Mutating a minibinder against the flagellar rod protein FlgC

The target was FlgC, a protein of the rod in the bacterial flagellar basal body. Its binding site was almost entirely helical, formed by stretches near both ends of the chain and mixing hydrophobic side chains with polar ones.

Target sequence: MATTNPMSIFQVAGRAMSAQLIRMNTTASNLANAGGVAGSADTAYKTMKPVFRTSFDAATGLSTVDVEKIVTAGEDPTKRHDPNNPLADKDGNIYEAAVDETRELVDMMETARTYQNNVEVMQTAKSLILDTLKLGR

Starting binder sequence: MDFEDFEFDELEFQVDQIIKKLKIILKKSPGNPSIRKFAKEMLKIMRKARKYLKKFRKIIKILKK

A model of the two together, with the target as the first chain:
């Protein structure tokens, strides 16, 4: 079984697509929590970033990408004095999420482009698999 | 080694979570036309992604038989 299996190409493309969707999910979470206010630094939202791992599969000759872990990578919340805010602590301070909305938008746009390219790879792999089934007699 | 149905379950889950979060972004940004336009365009892309995943799942089921 030294020959490349058409399923291996499909599996590699599928794992690449999964990694891009996880990245889009993380940026969507960061954007959804932008401007969030909390009553303590501990409860304020911090941005998340996935850490990816590339592995080479010698049996298929292909590289795969997987999410190794998701880490909090954002700066500490911004402390602001706003004693009239219902979420203010005893000292009159609120804690705002330090989300860079522009950076998150750009990241999500770039990830969406890569995802769309992966869809094209998946469709090509599908065509190759179907052609192989026609010829595999 | 073989591609598995739970990998498609994960992909569909991720797409559904992104859609949910994009709807939250729309609710929180009534005064920001740029973010609203972006979220609406991303929703179109994600809804298409769900359709493609259904097609790919069918192909994998055929290959496993």
């Amino acid at each position: 079984m030294a020959t490349t299996n058409p399923m291996s190409i499909f599996q590699v493309a599928g794992r690449a697509m999964s990694a891009q969707l996880i990245r889009m999910n993380t940026t969507a979470s960061n954007l959804a929590n932008a401007g969030g206010v909390a009553g303590s630094a501990d409860t304020a939202y911090k941005t998340m970033k996935p850490v990816f791992r590339t592995s080479f599969d010698a049996a298929t000759g292909l590289s795969t990408v997987d999410v190794e872990k998701i880490v909090t990578a954002g700066e500490d919340p911004t402390k602001r004095h706003d004693p009239n805010n219902p979420l203010a602590d005893k000292d009159g301070n609120i804690y705002e999420a330090a989300v860079d909305e522009t950076r998150e938008l750009v990241d999500m746009m770039e990830t969406a482009r890569t995802y769309q390219n992966n869809v094209e790879v998946m469709q090509t792999a599908k065509s190759l698999i179907l052609d192989t089934l026609k010829l595999g007699r | 080694m073989d591609f598995e149905d739970f990998e498609f379950d994960e992909l569909e889950f991720q797409v559904d979570q992104i859609i949910k979060k994009l709807k939250i972004i729309l609710k929180k940004s009534p005064g920001n036309p740029s973010i609203r336009k972006f979220a609406k365009e991303m929703l179109k892309i994600m809804r298409k992604a769900r359709k493609y995943l259904k097609k790919f799942r069918k192909i994998i089921k055929i290959l496993k038989k």

The binder had 65 residues and met the site with two helices. The first ran along the target from Phe10 to Ala32, and the second lay mainly against target residues Leu105 to Leu133. Each variant was made by mutating the incumbent, meaning the best binder design up to that point. All structures and binding effects described here were predicted by a model and should not be taken as experimental findings.

The first variant had glutamine in place of Leu11 and serine in place of Gln17, and it seemed from the prediction to bind more strongly than the starting design. In the binder's first helix, Gln11 kept the leucine's contacts with target Ser18 and Leu21, reached target Met17 and hydrogen-bonded to the backbone of target Gly14. Binder Ser17 formed a hydrogen bond with target Asn25, which the longer glutamine had only grazed. Either polar group might have helped, and both were carried forward in the new incumbent.

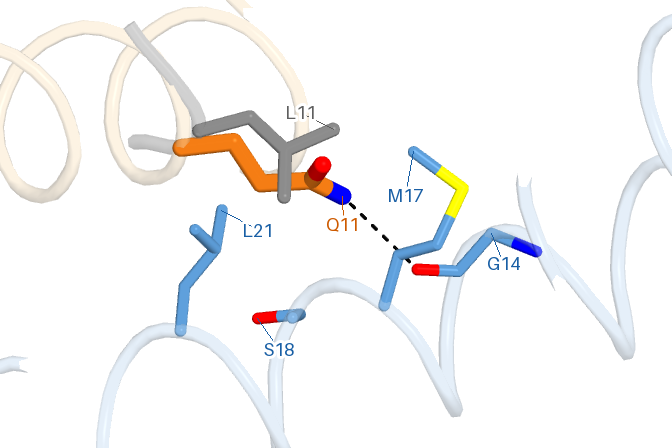
Glutamine (orange) in place of binder Leu11 (gray), with target Gly14, Met17, Ser18 and Leu21 (blue). The close-ups each come from a single predicted structure, whose polar contacts are dashed; the discussion ignores those that don't recur across predictions.

For serine in place of Phe38 and glutamate in place of Met46, the computed result was a loss of binding relative to the incumbent. In the binder's second helix, Phe38 had covered target Leu31, Leu105, Met108 and Met109, of which serine reached only Leu105 and Met109. Glutamate scarcely met target Met24, where the methionine had rested. Uncovering a hydrophobic patch, bringing a charge near one, or both could explain the loss.

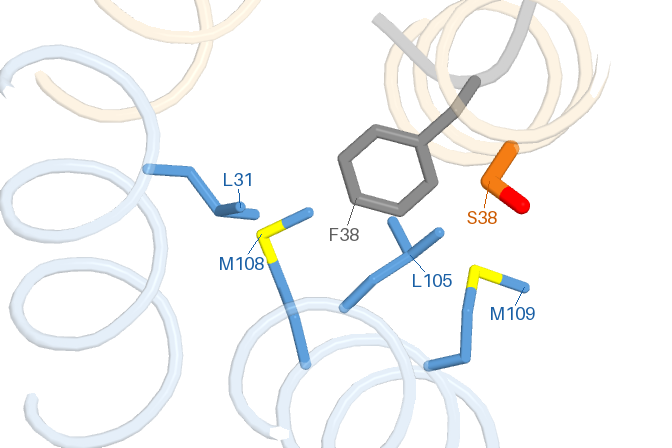
Serine in place of binder Phe38, with target Leu31, Leu105, Met108 and Met109.

With tyrosine in place of Gln11, isoleucine in place of Gln14 and asparagine in place of Lys21, the binder's predicted affinity fell steeply. Between them, the old first-helix residues had hydrogen-bonded to target Gly14, Asn25 and Ser29. The model could not place this variant reliably on the target, so there were no new contacts from which to assign a cause.

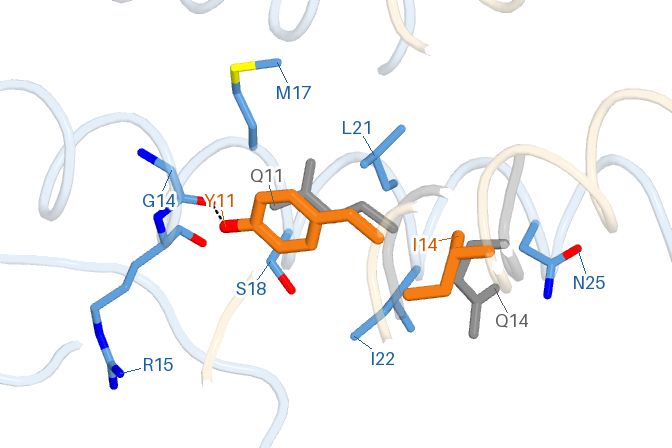
Tyrosine and isoleucine in place of binder Gln11 and Gln14, with target Gly14, Ser18, Leu21 and Asn25.

Methionine in place of Glu7, methionine in place of Ile35 and phenylalanine in place of Ile59 were predicted to make a better binder than the incumbent. Binder position 7 traded a hydrogen bond to target Ser18 for packing against target Gly14, and binder Met35 settled onto target Leu105. The larger ring at binder position 59 kept target Phe10, Lys126 and Leu130 and added Ile129. Fuller nonpolar packing was a plausible reason, and all three mutations passed into the new incumbent.

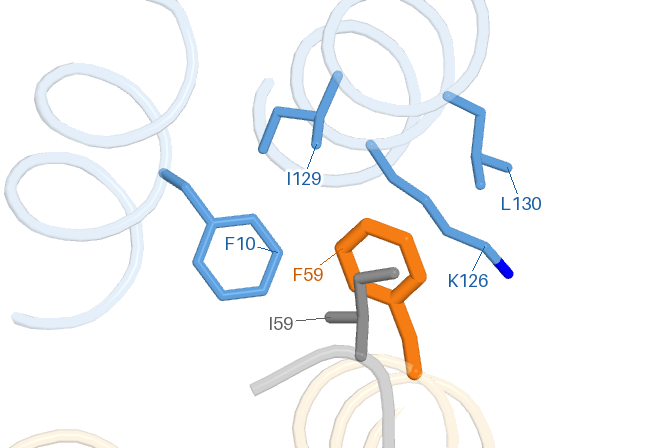
Phenylalanine in place of binder Ile59, with target Phe10, Lys126, Ile129 and Leu130.

When glutamate was put in place of Phe3 and isoleucine in place of Met35, the modelled design bound about as well as the incumbent, which was retained. Binder position 3 let go of target Arg15, and the isoleucine only brushed target Glu101 and Leu105. Neither of the old contacts appeared essential.

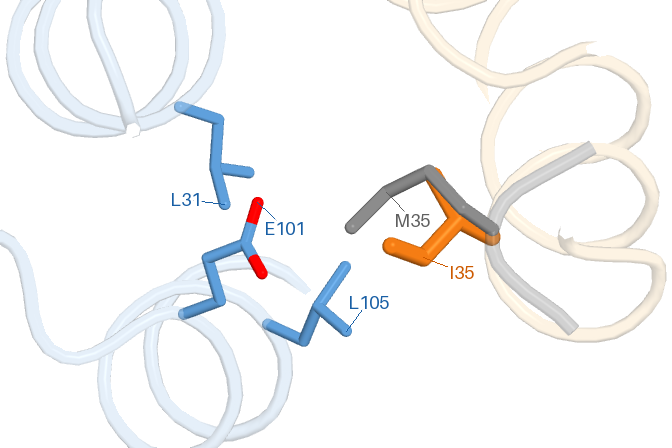
Isoleucine in place of binder Met35, with target Leu31, Glu101 and Leu105.

The variant with aspartate in place of Lys21 and leucine in place of Phe56 seemed, in the model, to bind less strongly than the incumbent. The long lysine had hydrogen-bonded to target Asn25 and Ser29, whereas aspartate bonded to the Ser29 backbone and missed Asn25. Leucine held on to target Phe10 and Met122 but lost Val119 and Gln123. Reduced reach at either position could have been responsible.

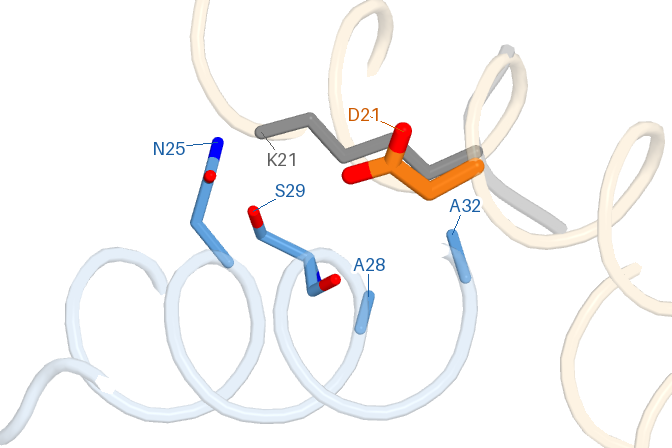
Aspartate in place of binder Lys21, with target Asn25, Ala28, Ser29 and Ala32.

For leucine in place of Gln11, lysine in place of Met42 and phenylalanine in place of Ile45, computed binding was about level with the incumbent, so none was kept. Leucine preserved the glutamine's packing without its hydrogen bonds. Lysine retained target Met109 but lost Met108 and Ala112, while binder position 45 shifted from target Gln116 to Ala112 and Tyr115. These changes may have been individually small, or may have cancelled.

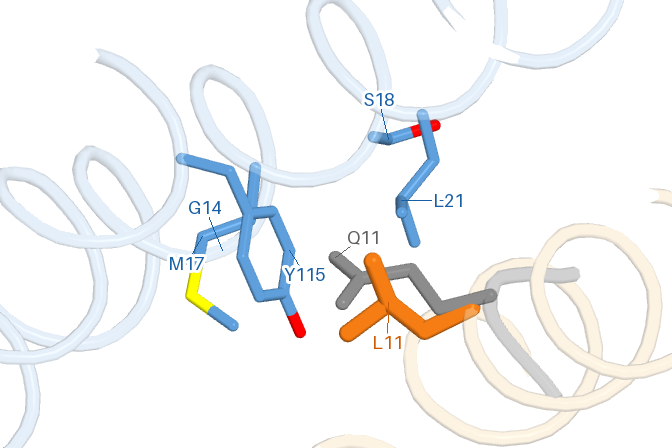
Leucine in place of binder Gln11, with target Gly14, Met17, Ser18 and Leu21.

With glutamine in place of Met7 and phenylalanine in place of Gln14, the binder's predicted affinity held roughly steady. The new glutamine only skimmed the surface around target Gly14. Phenylalanine lay against target Ile22 and Asn25, giving up contact with Leu21 and a hydrogen bond to Asn25. That particular bond therefore looked replaceable, but the incumbent stayed.

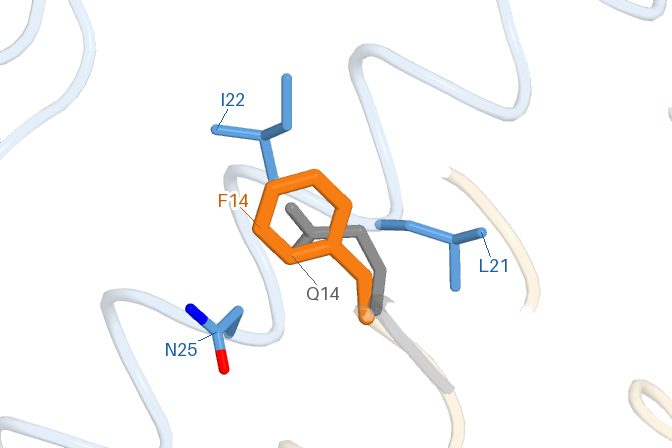
Phenylalanine in place of binder Gln14, with target Leu21, Ile22 and Asn25.

Aspartate in place of Phe3 and leucine in place of Tyr52 were predicted to leave binding essentially unchanged. Aspartate found no lasting partner where the ring had met target Arg15, and leucine kept target Val119 while losing Gln123. Neither binder position seemed to need an aromatic ring.

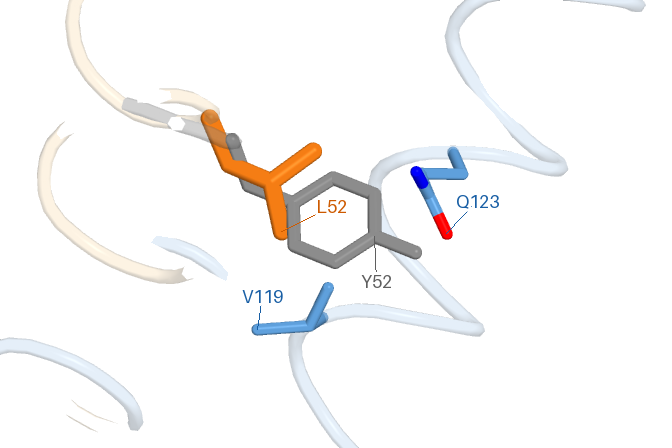
Leucine in place of binder Tyr52, with target Val119 and Gln123.

Given isoleucine in place of Glu4, isoleucine in place of Phe8 and methionine in place of Glu10, the design was expected to bind about equally well. Binder position 4 exchanged target Met7 and a hydrogen bond to target Gln11 for packing against target Phe10. Binder position 8 lost target Phe10 and Met122, and the new methionine made no stable contact. Binder Ile4 may have partly stood in for the missing ring.

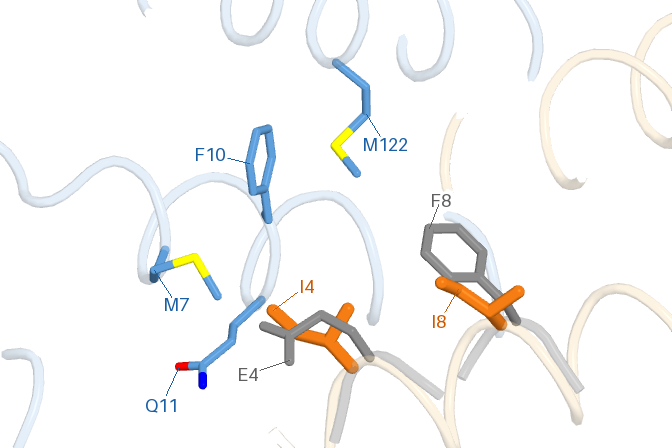
Isoleucines in place of binder Glu4 and Phe8, with target Met7, Phe10, Gln11 and Met122.

The variant with threonine in place of Gln11 and glycine in place of Phe56 appeared in the prediction to bind far less strongly than the incumbent. Threonine kept only target Leu21, and glycine abandoned the patch of target Phe10, Val119, Met122 and Gln123. Glycine has no side chain to bury and also tends to destabilize helices, which made it a likely contributor, although its effect was not separated from the threonine's.

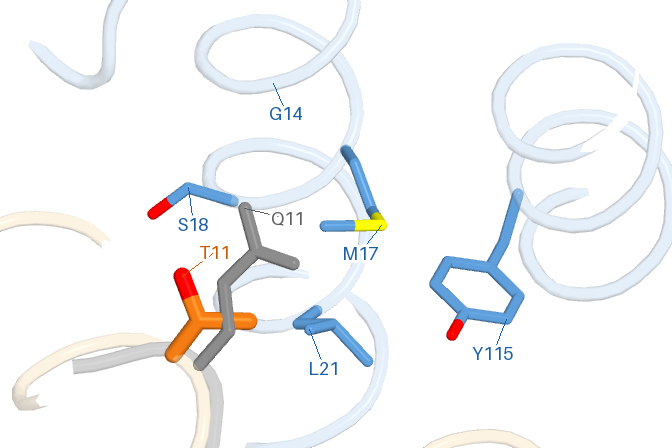
Threonine in place of binder Gln11, with target Gly14, Met17, Ser18 and Leu21.

For phenylalanine in place of Ala49 and tryptophan in place of Phe59, the predicted result was near parity in binding with the incumbent. Binder Phe49 extended beyond target Tyr115 to Ala112 and Gln116, while tryptophan kept target Phe10, Lys126 and Ile129 but lost Leu130. The extra bulk was apparently accommodated without net benefit, and it was not carried forward.

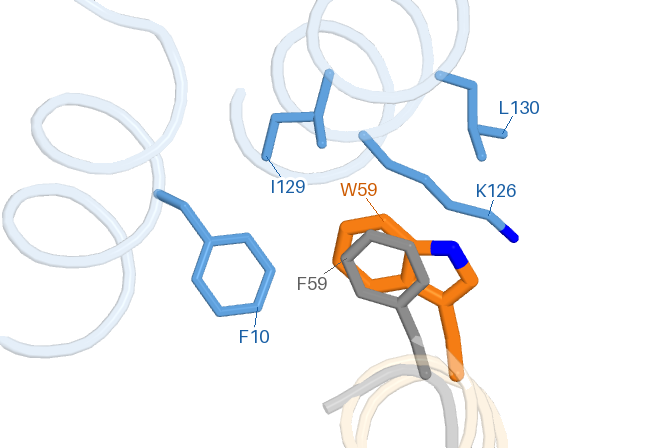
Tryptophan in place of binder Phe59, with target Phe10, Lys126, Ile129 and Leu130.

With leucine in place of Gln11, serine in place of Lys21 and phenylalanine in place of Ile45, the binder's computed affinity fell. Serine still touched target Ala28 but made neither of the lysine's hydrogen bonds to target Asn25 and Ser29. The leucine and phenylalanine packed just as they had when tolerated alongside binder Lys42. That comparison, though imperfect, pointed to the loss of binder Lys21.

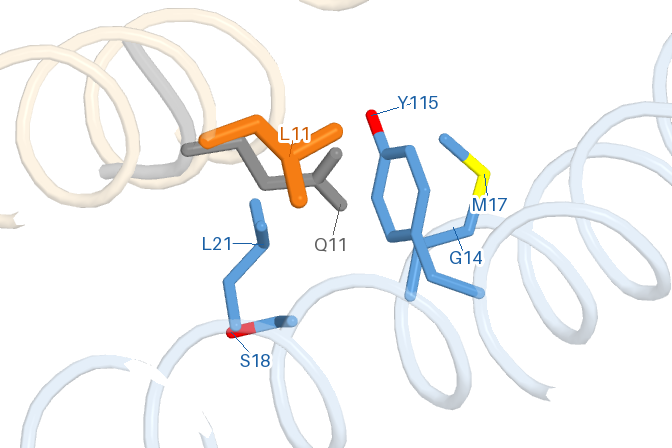
Leucine in place of binder Gln11, with target Met17, Ser18, Leu21 and Tyr115.

Threonine in place of Glu4, valine in place of Lys21 and tyrosine in place of Phe38 were predicted to make a much poorer binder than the incumbent. Threonine lost the hydrogen bond to target Gln11, and valine could not supply those to target Asn25 and Ser29. Tyrosine lost target Leu31 and Met108, perhaps because its hydroxyl suited that nonpolar patch badly. The cost could not be divided among the mutations.

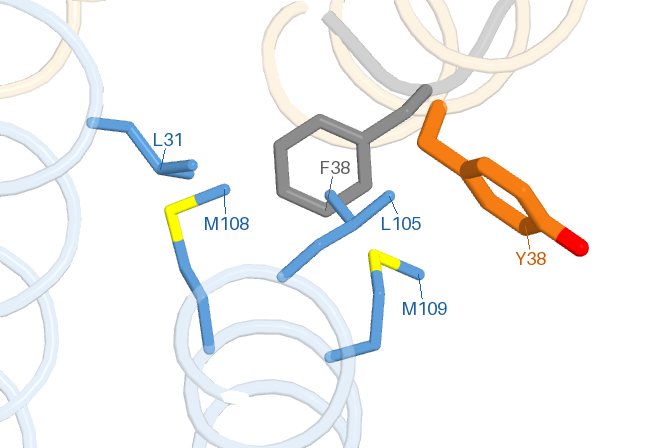
Tyrosine in place of binder Phe38, with target Leu31, Leu105, Met108 and Met109.

When histidine was put in place of Ile18 and isoleucine in place of Phe59, the modelled design bound worse. Histidine kept target Met24 and Asn25 and gained Met108 and a backbone hydrogen bond with Asn25, but it left target Leu21. The new isoleucine no longer reached target Phe10 or Ile129. A polar ring in hydrophobic surroundings and thinner packing near the binder's end were both reasonable explanations.

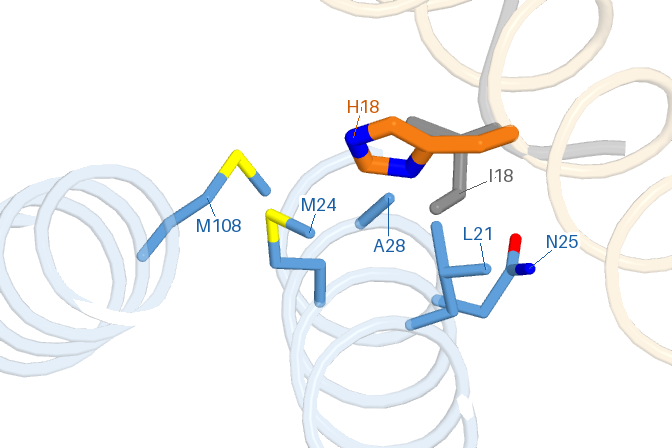
Histidine in place of binder Ile18, with target Leu21, Met24, Asn25 and Met108.

The variant with glutamate in place of Met7 and lysine in place of Tyr52 seemed, by computation, to bind about as strongly as the incumbent. Glutamate left target Gly14 and merely grazed Arg15, while lysine kept target Val119 but not Gln123. The binder's Met7 and Met35 had now each been reverted without evident cost, which suggested, without isolating it, that binder Phe59 mattered most in their shared gain.

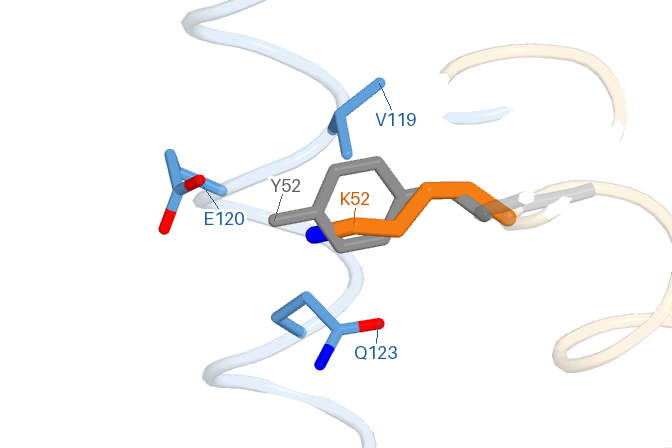
Lysine in place of binder Tyr52, with target Val119, Glu120 and Gln123.

For tyrosine in place of Phe3 and methionine in place of Lys28, predicted binding came out about even with the incumbent. Tyrosine added a hydrogen bond to target Arg15, while methionine replaced a hydrogen bond to the backbone of target Ala32 with packing against that residue. Both lay toward the ends of the site, where competing water may have made such bonds worth little.

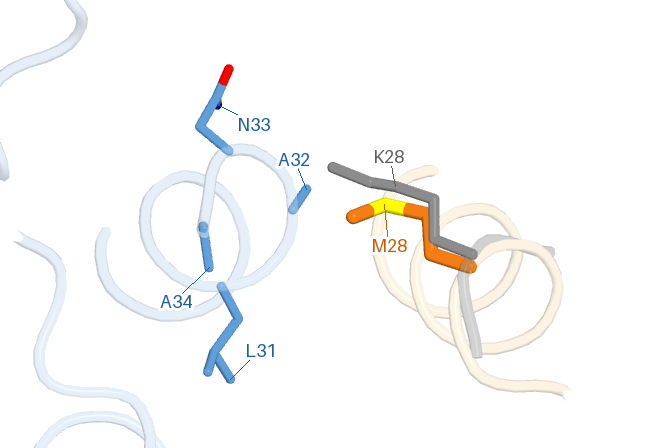
Methionine in place of binder Lys28, with target Leu31, Ala32, Asn33 and Ala34.

With leucine in place of Gln11, serine in place of Ala49 and lysine in place of Tyr52, the binder's expected affinity stayed about the same. Leucine again gave up the hydrogen bonds to target Gly14 and Ser18. Serine added one to target Tyr115, and lysine left target Val119 and Gln123 for a salt bridge with target Glu120. The new polar pairings may only have repaid the cost of shedding water.

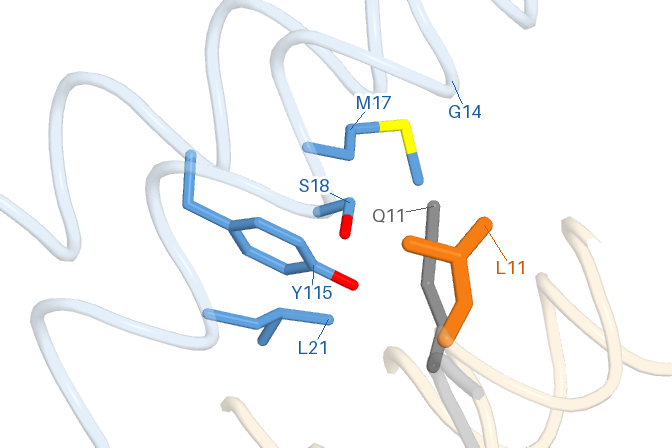
Leucine in place of binder Gln11, with target Gly14, Ser18, Leu21 and Tyr115.

Asparagine in place of Val15, glutamine in place of Met46 and glycine in place of Ala49 were predicted to leave binding much as it was, and the incumbent remained. The old side chains' packing against target Leu21, Met24 and Tyr115 dwindled to glancing contact, although binder Ile45 picked up target Tyr115. The contacts did not readily explain this tolerance.

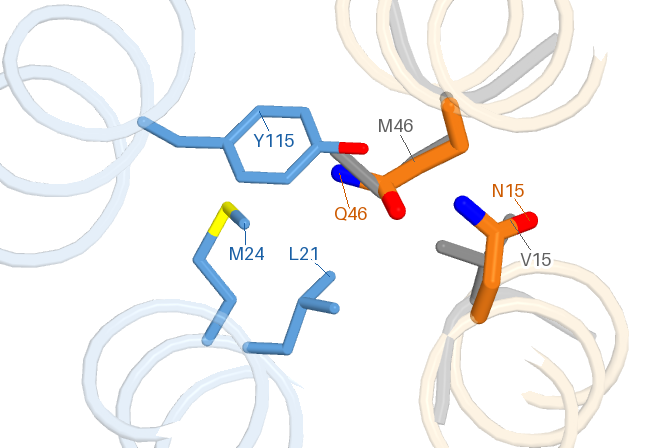
Glutamine and asparagine in place of binder Met46 and Val15, with target Leu21, Met24 and Tyr115.

The best design overall was thus the fourth variant, which differed from the starting binder by Met7, Gln11, Ser17, Met35 and Phe59. It was predicted to bind far better than the start, and its interface was modelled with confidence.

Final binder sequence: MDFEDFMFDEQEFQVDSIIKKLKIILKKSPGNPSMRKFAKEMLKIMRKARKYLKKFRKFIKILKK

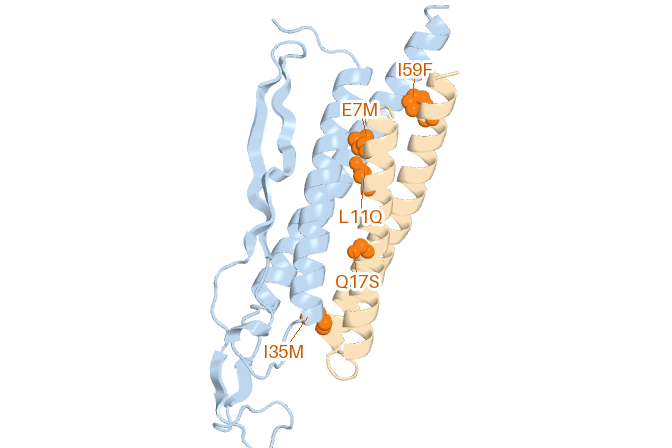
The whole final complex, with the target pale blue, the binder pale orange and the side chains that differ from the start as orange spheres.

Taken together, the predictions favored large hydrophobic side chains spaced along the binder's second helix. Binder Phe38 covered target Leu31, Leu105, Met108 and Met109; binder Phe56 covered target Phe10, Val119 and Met122; and an aromatic ring at binder position 59 lay against target Phe10, Lys126 and Ile129. On the binder's first helix they favored hydrophobic Ile18 against target Leu21 and Met24, and a long hydrogen-bond donor, binder Lys21, reaching target Asn25 and Ser29. Binder Gln11 and Ser17 were favored as a pair, although leucine could also serve at position 11.

The predictions disfavored variants that shortened binder Lys21, shrank binder Phe56, or put more polar groups at binder positions 18 and 38. They tolerated the substitutions tried at binder positions such as 3, 7, 28, 49 and 52, where extra bulk or new polar bonds brought no clear advance over the best design. Because mutations always came in groups, each preference remained an inference, with the case for binder Lys21 supported most consistently.